# Designing a nanobody against a Fannyhessea vaginae protein

A lysine on one of the target's helices sits among the loops of the starting nanobody, offering both a positive charge and a long nonpolar stem. The target is a type I restriction enzyme endonuclease domain-containing protein from Fannyhessea vaginae.

Target sequence: MNLMDLMNLANQMSHEEQRYVLEGFTSDEELSLYDMLFRDNLSKADIKKLKEVVVTLLQKIKNKISEFNHWTDKQQTKASIDNLIRDTLWTELPKCCDEDSISMCRQQIYGYVYTRYRAVA

Starting nanobody: QVQLVETGGGLVQPGGSLRLSCAASGFTFSDAWMGWARQVPGKGLEWVSYIFSSGSGNYQDSVKGRFTISRDNAKSTVYLQMNSLKPEDTAVYYCATDDPDDSGYFGIDSWGQGTQVTVSS

Predicted structure:
């Protein structure tokens, strides 16, 4: 596809569809997590790392939820998901993210996951 | 100048396999994200799979378990192994890389010319 053909195709797409292609995401869940974690002061290398963390975190969450039967019914399984989010953010986010920001993002992501996936397995 | 050349497309029966290759030049391949997007007839562009510089990949739900992305940094080449092909996989497949000037973002200049895959009896 030449540059003009790609520009014409992109212009026919909605703003959200363009955002998926240009940002490199395969799902709206990935985009939602990215938006919760994004900060204006991130370098380009930090943004690239953040996108990788978003993709791998969502994969880990979905895999872990699939191990449980109705994961929201028990404190132990809810804590397992919450701890997975905390541990992944703490170990993998760019170092420019401070401890308070990580804690806030953990809470936002857990809330999103709870609402989005509470009816799964 | 980013240059991406796709090969390996063709006509194949349902249930068959194809391996797409994308030869890359004009940027530091080992640092780049590489990906495959497709344009299904009558639809816009959608991501099929991409692979991070780490070698970890991600997939659209409809191809998980059937498609495998891989990279060979020594040959500056990314591959898409497509197994158990279905008629709905019929599309033009484009190779893409993240923009060397805007890392983690897929600008218009970072796309190949495309290779046709047709899955039909």
């Amino acid at each position: 596809m030449n540059l003009m053909d790609l520009m014409n195709l992109a212009n026919q797409m909605s703003h959200e569809e363009q955002r998926y292609v240009l940002e490199g995401f395969t799902s709206d869940e990935e985009l939602s997590l990215y938006d919760m974690l994004f900060r204006d002061n991130l370098s380009k290398a930090d943004i690239k790392k953040l996108k990788e963390v978003v993709v791998t975190l969502l994969q880990k969450i979905k895999n872990k939820i699939s191990e449980f039967n109705h994961w929201t019914d028990k404190q132990q399984t809810k804590a397992s998901i919450d701890n997975l989010i905390r541990d992944t953010l703490w170990t993998e986010l760019p170092k420019c993210c401070d401890e308070d920001s990580i804690s806030m993002c953990r809470q936002q992501i857990y809330g999103y996951v709870y609402t989005r996936y509470r009816a799964v397995a | 100048q980013v240059q991406l050349v796709e090969t390996g497309g063709g006509l194949v029966q349902p249930g068959g396999s194809l391996r797409l290759s994308c030869a890359a030049s004009g940027f530091t391949f080992s640092d780049a994200w590489m990906g495959w997007a497709r344009q299904v007839p009558g639809k816009g562009l959608e991501w099929v799979s991409y692979i991070f510089s780490s070698g970890s990949g991600n997939y659209q739900d409809s191809v998980k378990g059937r498609f495998t992305i891989s990279r060979d940094n020594a040959k500056s080449t990314v591959y898409l192994q497509m197994n158990s092909l279905k008629p709905e996989d019929t599309a033009v497949y484009y190779c893409a890389t993240d923009d060397p000037d805007d890392s983690g973002y897929f600008g218009i200049d970072s796309w190949g010319q495309g290779t046709q895959v047709t899955v039909s009896s």

All structures and binding changes here are computed, not measured, and reflect how a prediction model judges each variant's interface. Numbering is sequential along each chain, and residues belong to the nanobody unless assigned to the target. Each trial alters the baseline, the best design so far.

1. What does W33D+Y50T+D98Y do? W33 in CDR1 contacts target K48, K51 and E52, Y50 in CDR2 contacts target G24, T26 and V55, and D98 in CDR3 forms a salt bridge with target K48. Predicted binding is much stronger, and this becomes the baseline. D33 takes over the salt bridge, while Y98 lies against the same lysine and S53 hydrogen-bonds to it. T50 retains a hydrogen bond to the target G24 backbone. Smaller residues at 33 and 50 may ease the fit, but this trial cannot divide the credit.

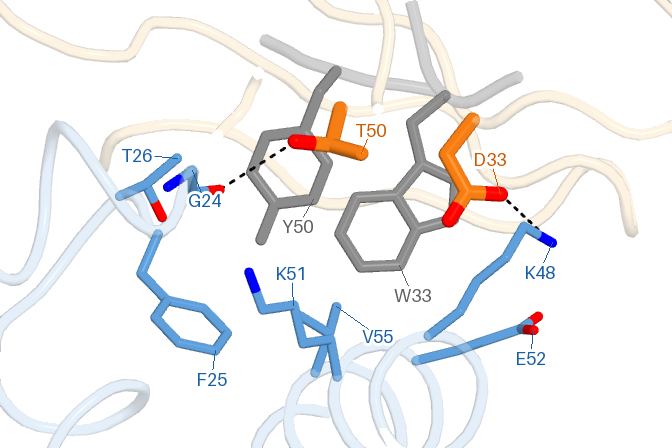
Y50T and W33D near target G24, T26, K48 and E52, with old side chains gray, new ones orange and target residues blue. In every panel, a dashed line is a polar contact in that particular model; the description keeps to bonds found in a majority of the models.

2. What if T50Y alone restores the tyrosine? T50 hydrogen-bonds to the target G24 backbone. Computed binding goes down sharply, and the baseline stays. The variant cannot be placed reliably on the target. The reversal shows that threonine matters alongside D33 and Y98, perhaps because a ring is too bulky there.

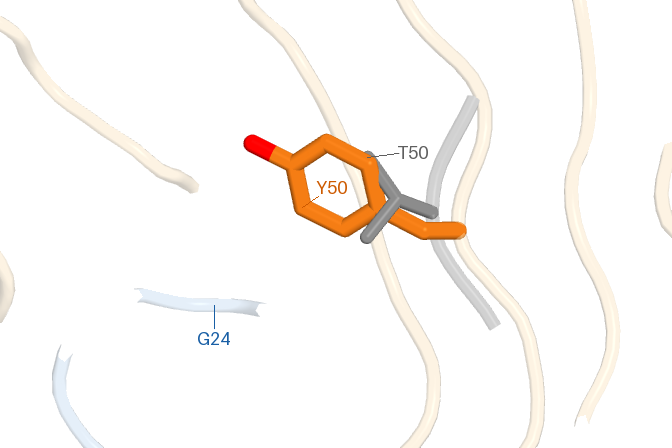
T50Y beside target G24.

3. How does G57F fare in CDR2? The glycine's backbone hydrogen-bonds to target Q59. The variant is a better predicted binder and becomes the baseline. F57 keeps that bond and Y98 gains one to the target K44 backbone, while T50 and Y59 lose theirs to target G24 and T26, respectively. The new ring has no evident partner, so it may act through the shape of the loop.

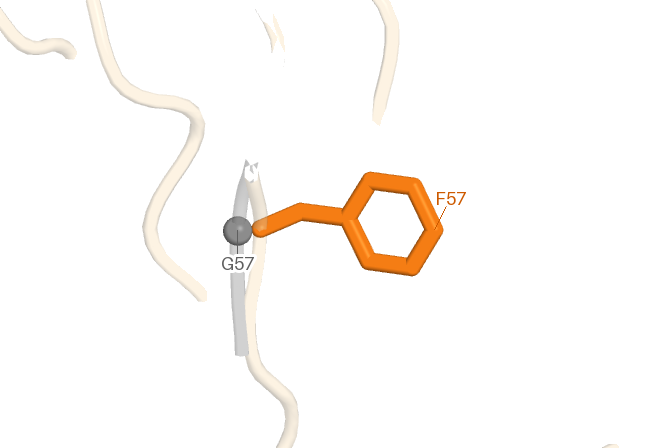
G57F, with no target residue close enough to be drawn.

4. What follows from T50Y+Y98D+F106Y? T50 grazes target G24, Y98 rests on target K44 and K48, and F106 in CDR3 brushes target K51. Predicted binding is weaker, so the baseline stands. Y50 finds no lasting partner, D98 forms a salt bridge with target K44, and Y106 lies against target I47, K48 and K51. D33 and P100 lose their packing against target K48, which the new contacts may fail to repay.

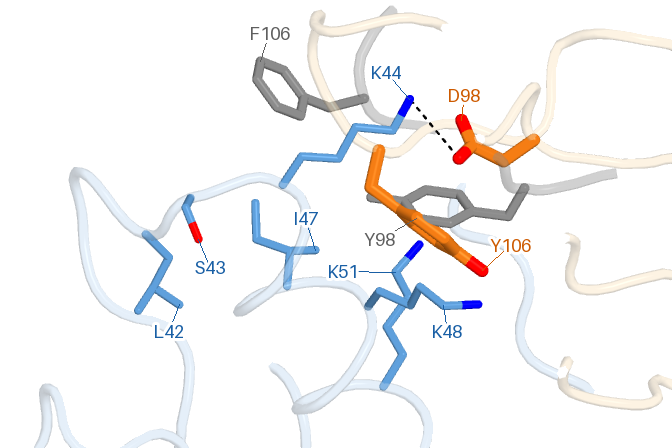
F106Y and Y98D near target K44, I47, K48 and K51.

5. What is the effect of F52R? This CDR2 phenylalanine lies across target K51, E52 and V55. The calculation strongly disfavors the substitution and gives no dependable complex. Arginine could in principle pair with the glutamate, but this patch of valine and side-chain stems probably suits a flat, nonpolar ring better.

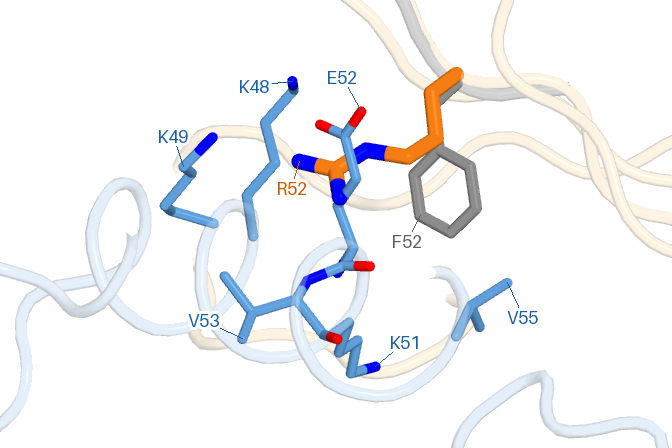
F52R laid onto the earlier design's pose, near target K51, E52 and V55.

6. How does N58Y affect the design? N58 in CDR2 hydrogen-bonds to target E30 and leans on target V55. The variant is a much poorer predicted binder. Its position on the target is uncertain, but tyrosine may be too large to sit where the compact amide meets the glutamate.

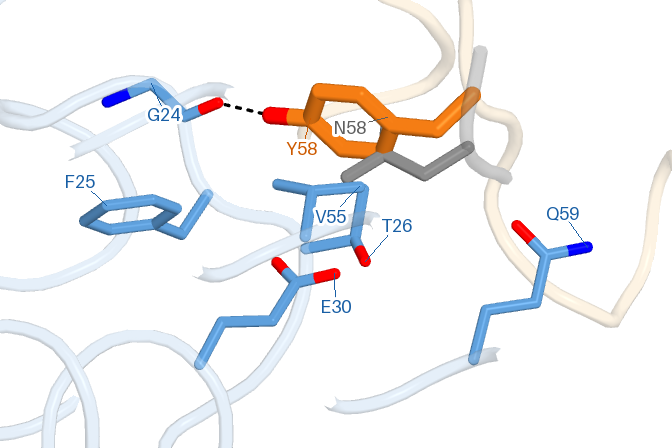
N58Y near target T26, E30, V55 and Q59.

7. What does T50Y do now that F57 is present? In this baseline, T50 only skims target G24. Predicted binding is again much weaker. This time Y50 hydrogen-bonds to the backbone of target G24 and F25 and touches target T26. Framework residue W47 shifts its hydrogen bond from target G24 to target V21, and F52 loses its packing with target K51. The ring seems to make its contacts at its neighbours' expense.

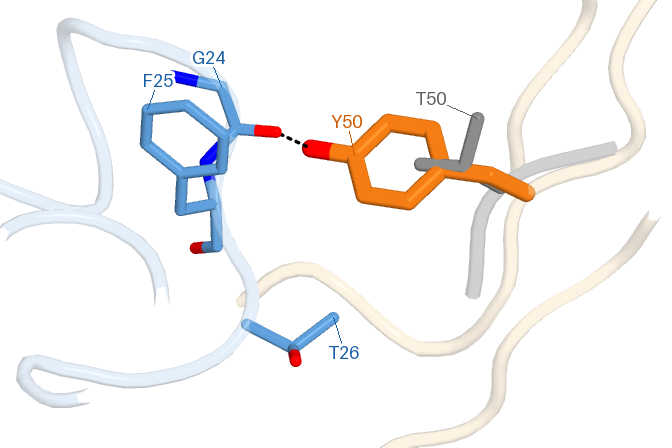
T50Y beside target G24, F25 and T26.

8. What comes of D33W+T50Y+F106Y? D33 forms a salt bridge with target K48, while T50 and F106 lightly touch target G24 and K51, respectively. The combination is predicted to be highly deleterious. No trustworthy arrangement emerges, although removing the acid and adding bulk at position 50 are both plausible causes.

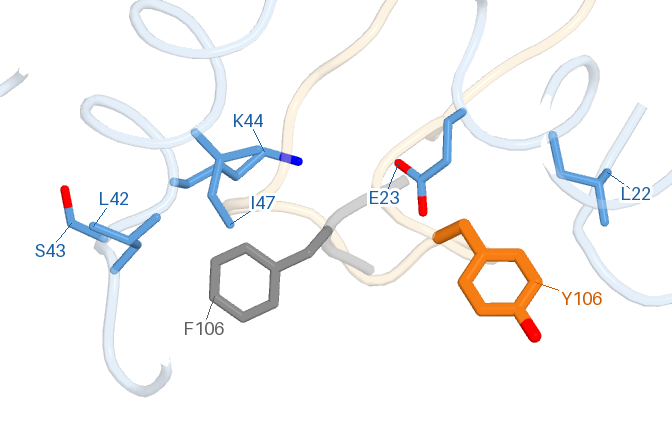
F106Y laid onto the earlier design's pose, near target L22, E23, K44 and I47.

9. Where does D31N+D33Y+N58Y lead? D31 in CDR1 grazes target K48, D33 pairs with that lysine, and N58 contacts target E30 and V55. Computed binding goes down steeply, and the contacts cannot be read with confidence. N58Y is already disfavored alone, and removing acids near the lysine may add to the cost.

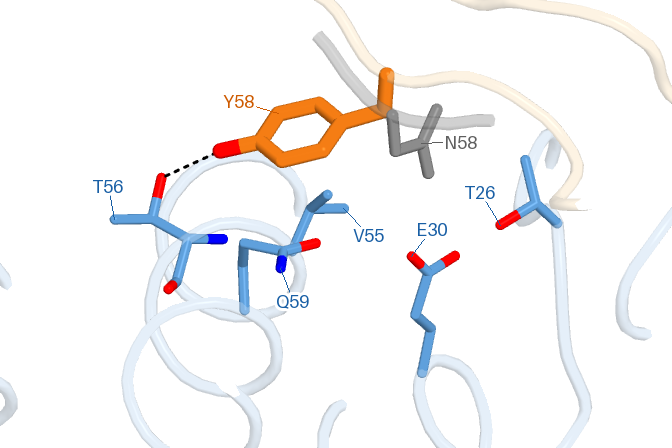
N58Y near target T26, E30, V55, T56 and Q59.

10. What does D33S do by itself? The aspartate sits against target K48 and pairs with its charge. Predicted binding is weaker. S33 makes no persistent contact, and the hydrogen bonds from S53 to target K48 and from Y98 to target K44 disappear. This isolated change suggests that the acid both holds the lysine and steadies nearby contacts.

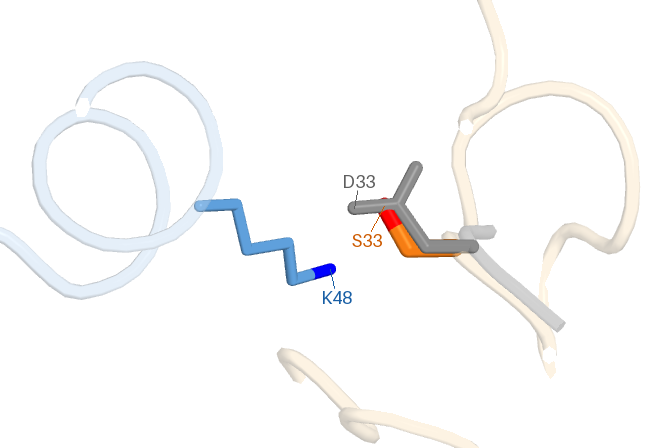
D33S beside target K48.

11. How does N58E+Y98Q+P100E compare? N58 hydrogen-bonds to target E30, while Y98 and P100 in CDR3 together cover target K44, A45 and K48. This is a far poorer predicted binder, with no reliable docking position. E58 might repel the target glutamate, and flexible polar side chains may cover the lysine stems less well than rings do.

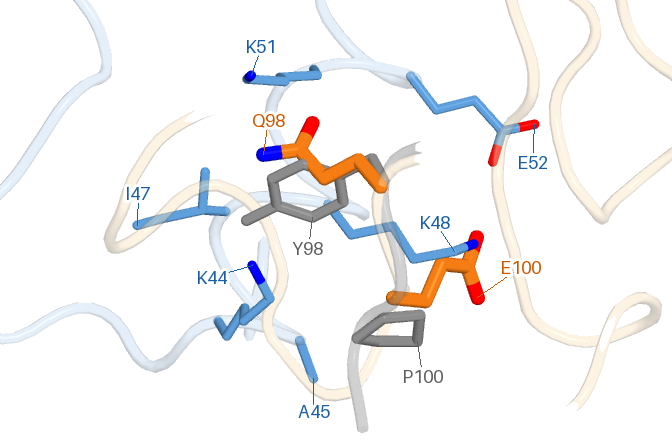
Y98Q and P100E laid onto the earlier design's pose, near target K44, A45 and K48.

12. What happens with D31K+P100R+Y105F? D31 brushes target K48, P100 rests on target A45 and K48, and Y105 in CDR3 has no regular partner. The set is strongly disfavored by the calculation. The K31 backbone hydrogen-bonds to target K48, R100 makes no stable contact, and F105 meets target L3 and L6. Y98 loses its bond to target K44 and touches target G24, suggesting a rearranged interface. Added positive charge near the target's lysines may be responsible.

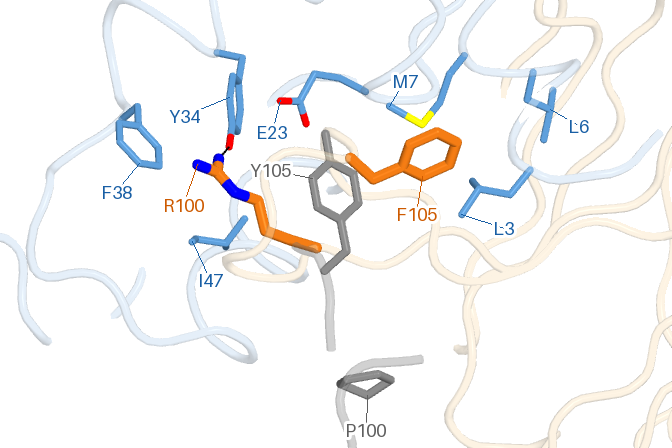
Y105F and P100R near target L3, L6, E23 and I47, with the old binder laid onto the new pose.

13. What does Y98G+D99Y+S110T do in CDR3? Y98 contacts target K44 and K48, D99 just reaches target K44, and S110 has no consistent contact. Predicted binding is much weaker. None of the new residues engages the target steadily, and P100 no longer rests on target K48. Loss of the Y98 ring is a likely contributor, though it is not tested alone.

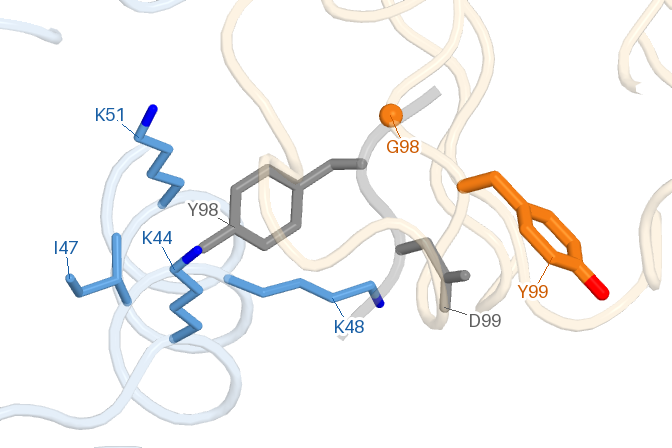
Y98G and D99Y near target K44, I47, K48 and K51.

14. How does CDR2 respond to S53M? The serine hydrogen-bonds to target K48. The substitution is predicted to be deleterious. M53 only grazes the lysine, and although the D31 backbone gains a bond to it, P100 loses its packing there and Y98 its bond to target K44. A small hydroxyl probably suits the lysine's charged tip better than a long nonpolar chain.

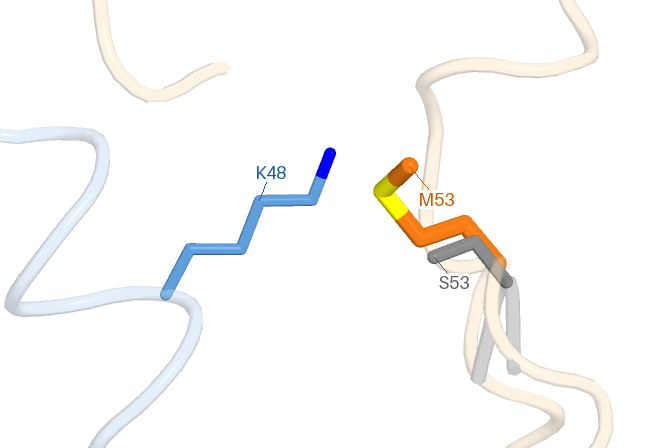
S53M beside target K48.

15. What difference does F106Q make? The phenylalanine has only a glancing contact with target K51. The substitution is predicted to be neutral, and the baseline keeps F106. Q106 settles against target I47, and I108 gains a backbone hydrogen bond with target L22. An aromatic ring appears dispensable at this position.

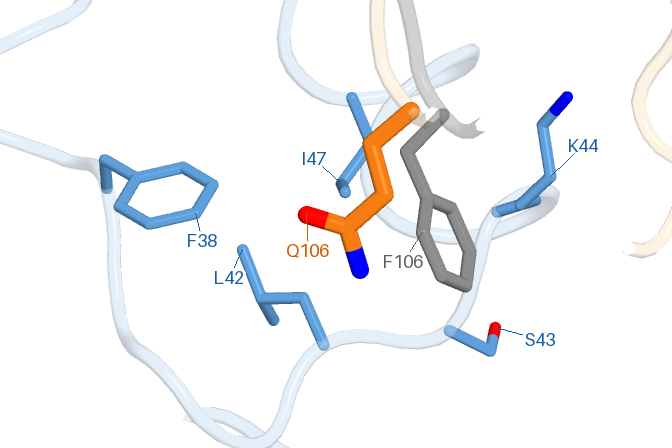
F106Q near target F38, K44 and I47.

16. What results from S53D+S54N+N58S? These CDR2 residues hydrogen-bond to target K48, E52 and E30, respectively. Computed binding goes down a long way. N54 and S58 keep those bonds, and S58 adds one to target T26. D53 forms a salt bridge with target K48 but also sits near the negative charge of target E52, to which S56 loses its bond. D33 and Y98 lose contacts too. Repulsion may outweigh the new salt bridge, though no substitution is isolated here.

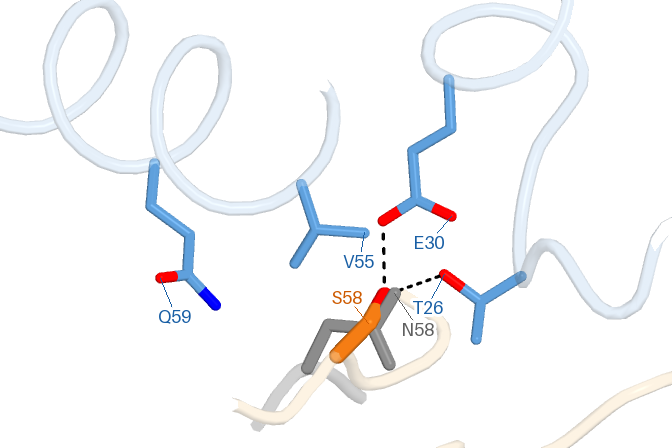
N58S near target T26, E30, V55 and Q59.

17. What does P100E do alone? The proline lies against target A45 and K48. The variant is a poorer predicted binder. E100 merely brushes target K44, and S53 loses its hydrogen bond to target K48. Nearby lysines do not guarantee a salt bridge, and proline's rigid, nonpolar ring probably fits this surface better.

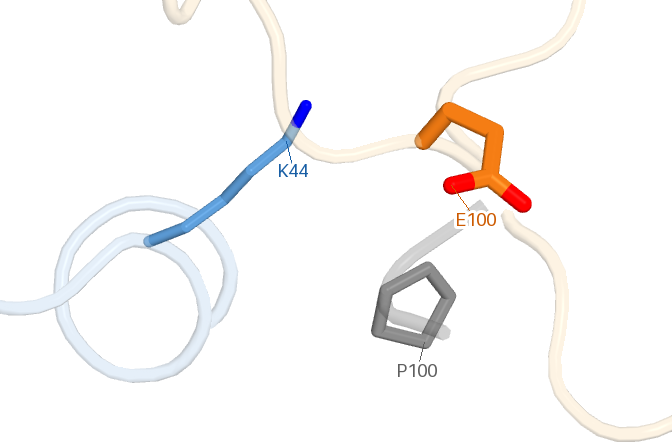
P100E near target K44, with the old binder laid onto the new pose.

18. How does D33E+F52H+Y59N fare? D33 pairs with target K48, F52 covers target K51, E52 and V55, and Y59 in CDR2 skims target T26. Predicted binding is far weaker, and the model finds no convincing placement. Glutamate keeps the charge but changes the reach, and histidine keeps a ring but is more polar, so either could contribute, as could Y59N.

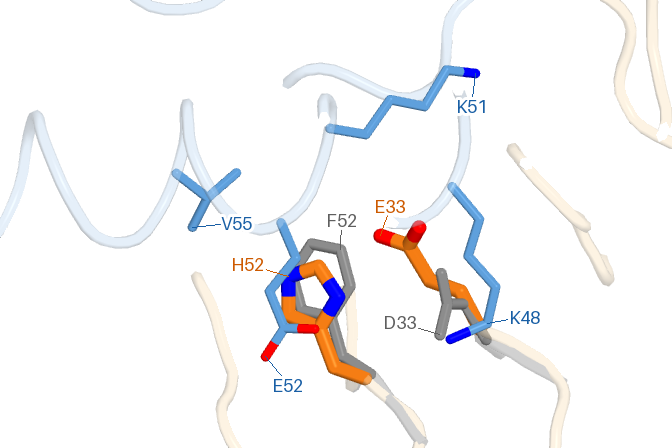
D33E and F52H laid onto the earlier design's pose, near target K48, K51, E52 and V55.

The best design is the baseline from trial 3, carrying W33D+Y50T+G57F+D98Y. Its predicted binding is much stronger than that of the starting nanobody, and its interface is modelled with moderate confidence.

Final nanobody: QVQLVETGGGLVQPGGSLRLSCAASGFTFSDADMGWARQVPGKGLEWVSTIFSSGSFNYQDSVKGRFTISRDNAKSTVYLQMNSLKPEDTAVYYCATYDPDDSGYFGIDSWGQGTQVTVSS

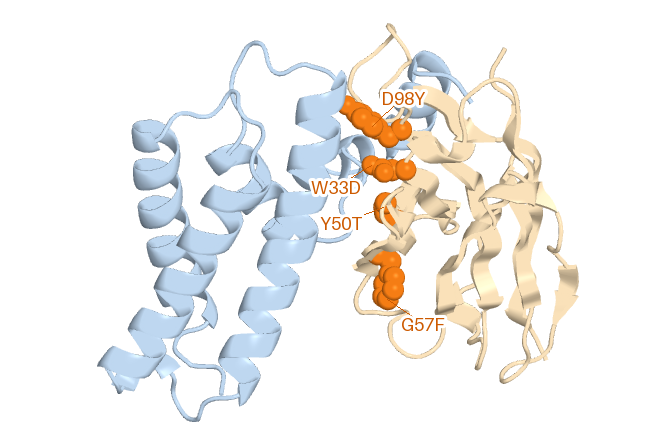
The final complex, with the target pale blue, the binder pale orange and side chains that differ from the start as orange spheres.

The predictions favor a binder that surrounds target K48 with complementary chemistry: an aspartate at 33 for its charge, a small hydroxyl at 53 for a hydrogen bond, and tyrosine at 98 and proline at 100 for packing. In CDR2 they favor a nonpolar ring at 52 over target K51, E52 and V55, a compact asparagine at 58 facing target E30, and a small threonine at 50 beside target G24. Phenylalanine is preferred to glycine at 57, apparently for an indirect reason, while 106 tolerates glutamine. Framework residues, including W47 against target G24 and F25 and W111 against target M1 and L6, extend the modelled interface but are never varied.

The predictions argue against tyrosine at 50 or 58, arginine at 52, methionine at 53, glutamate at 100 and removal of the acid at 33. They also caution against a new salt bridge or hydrogen bond that comes at the cost of the existing fit around target K48.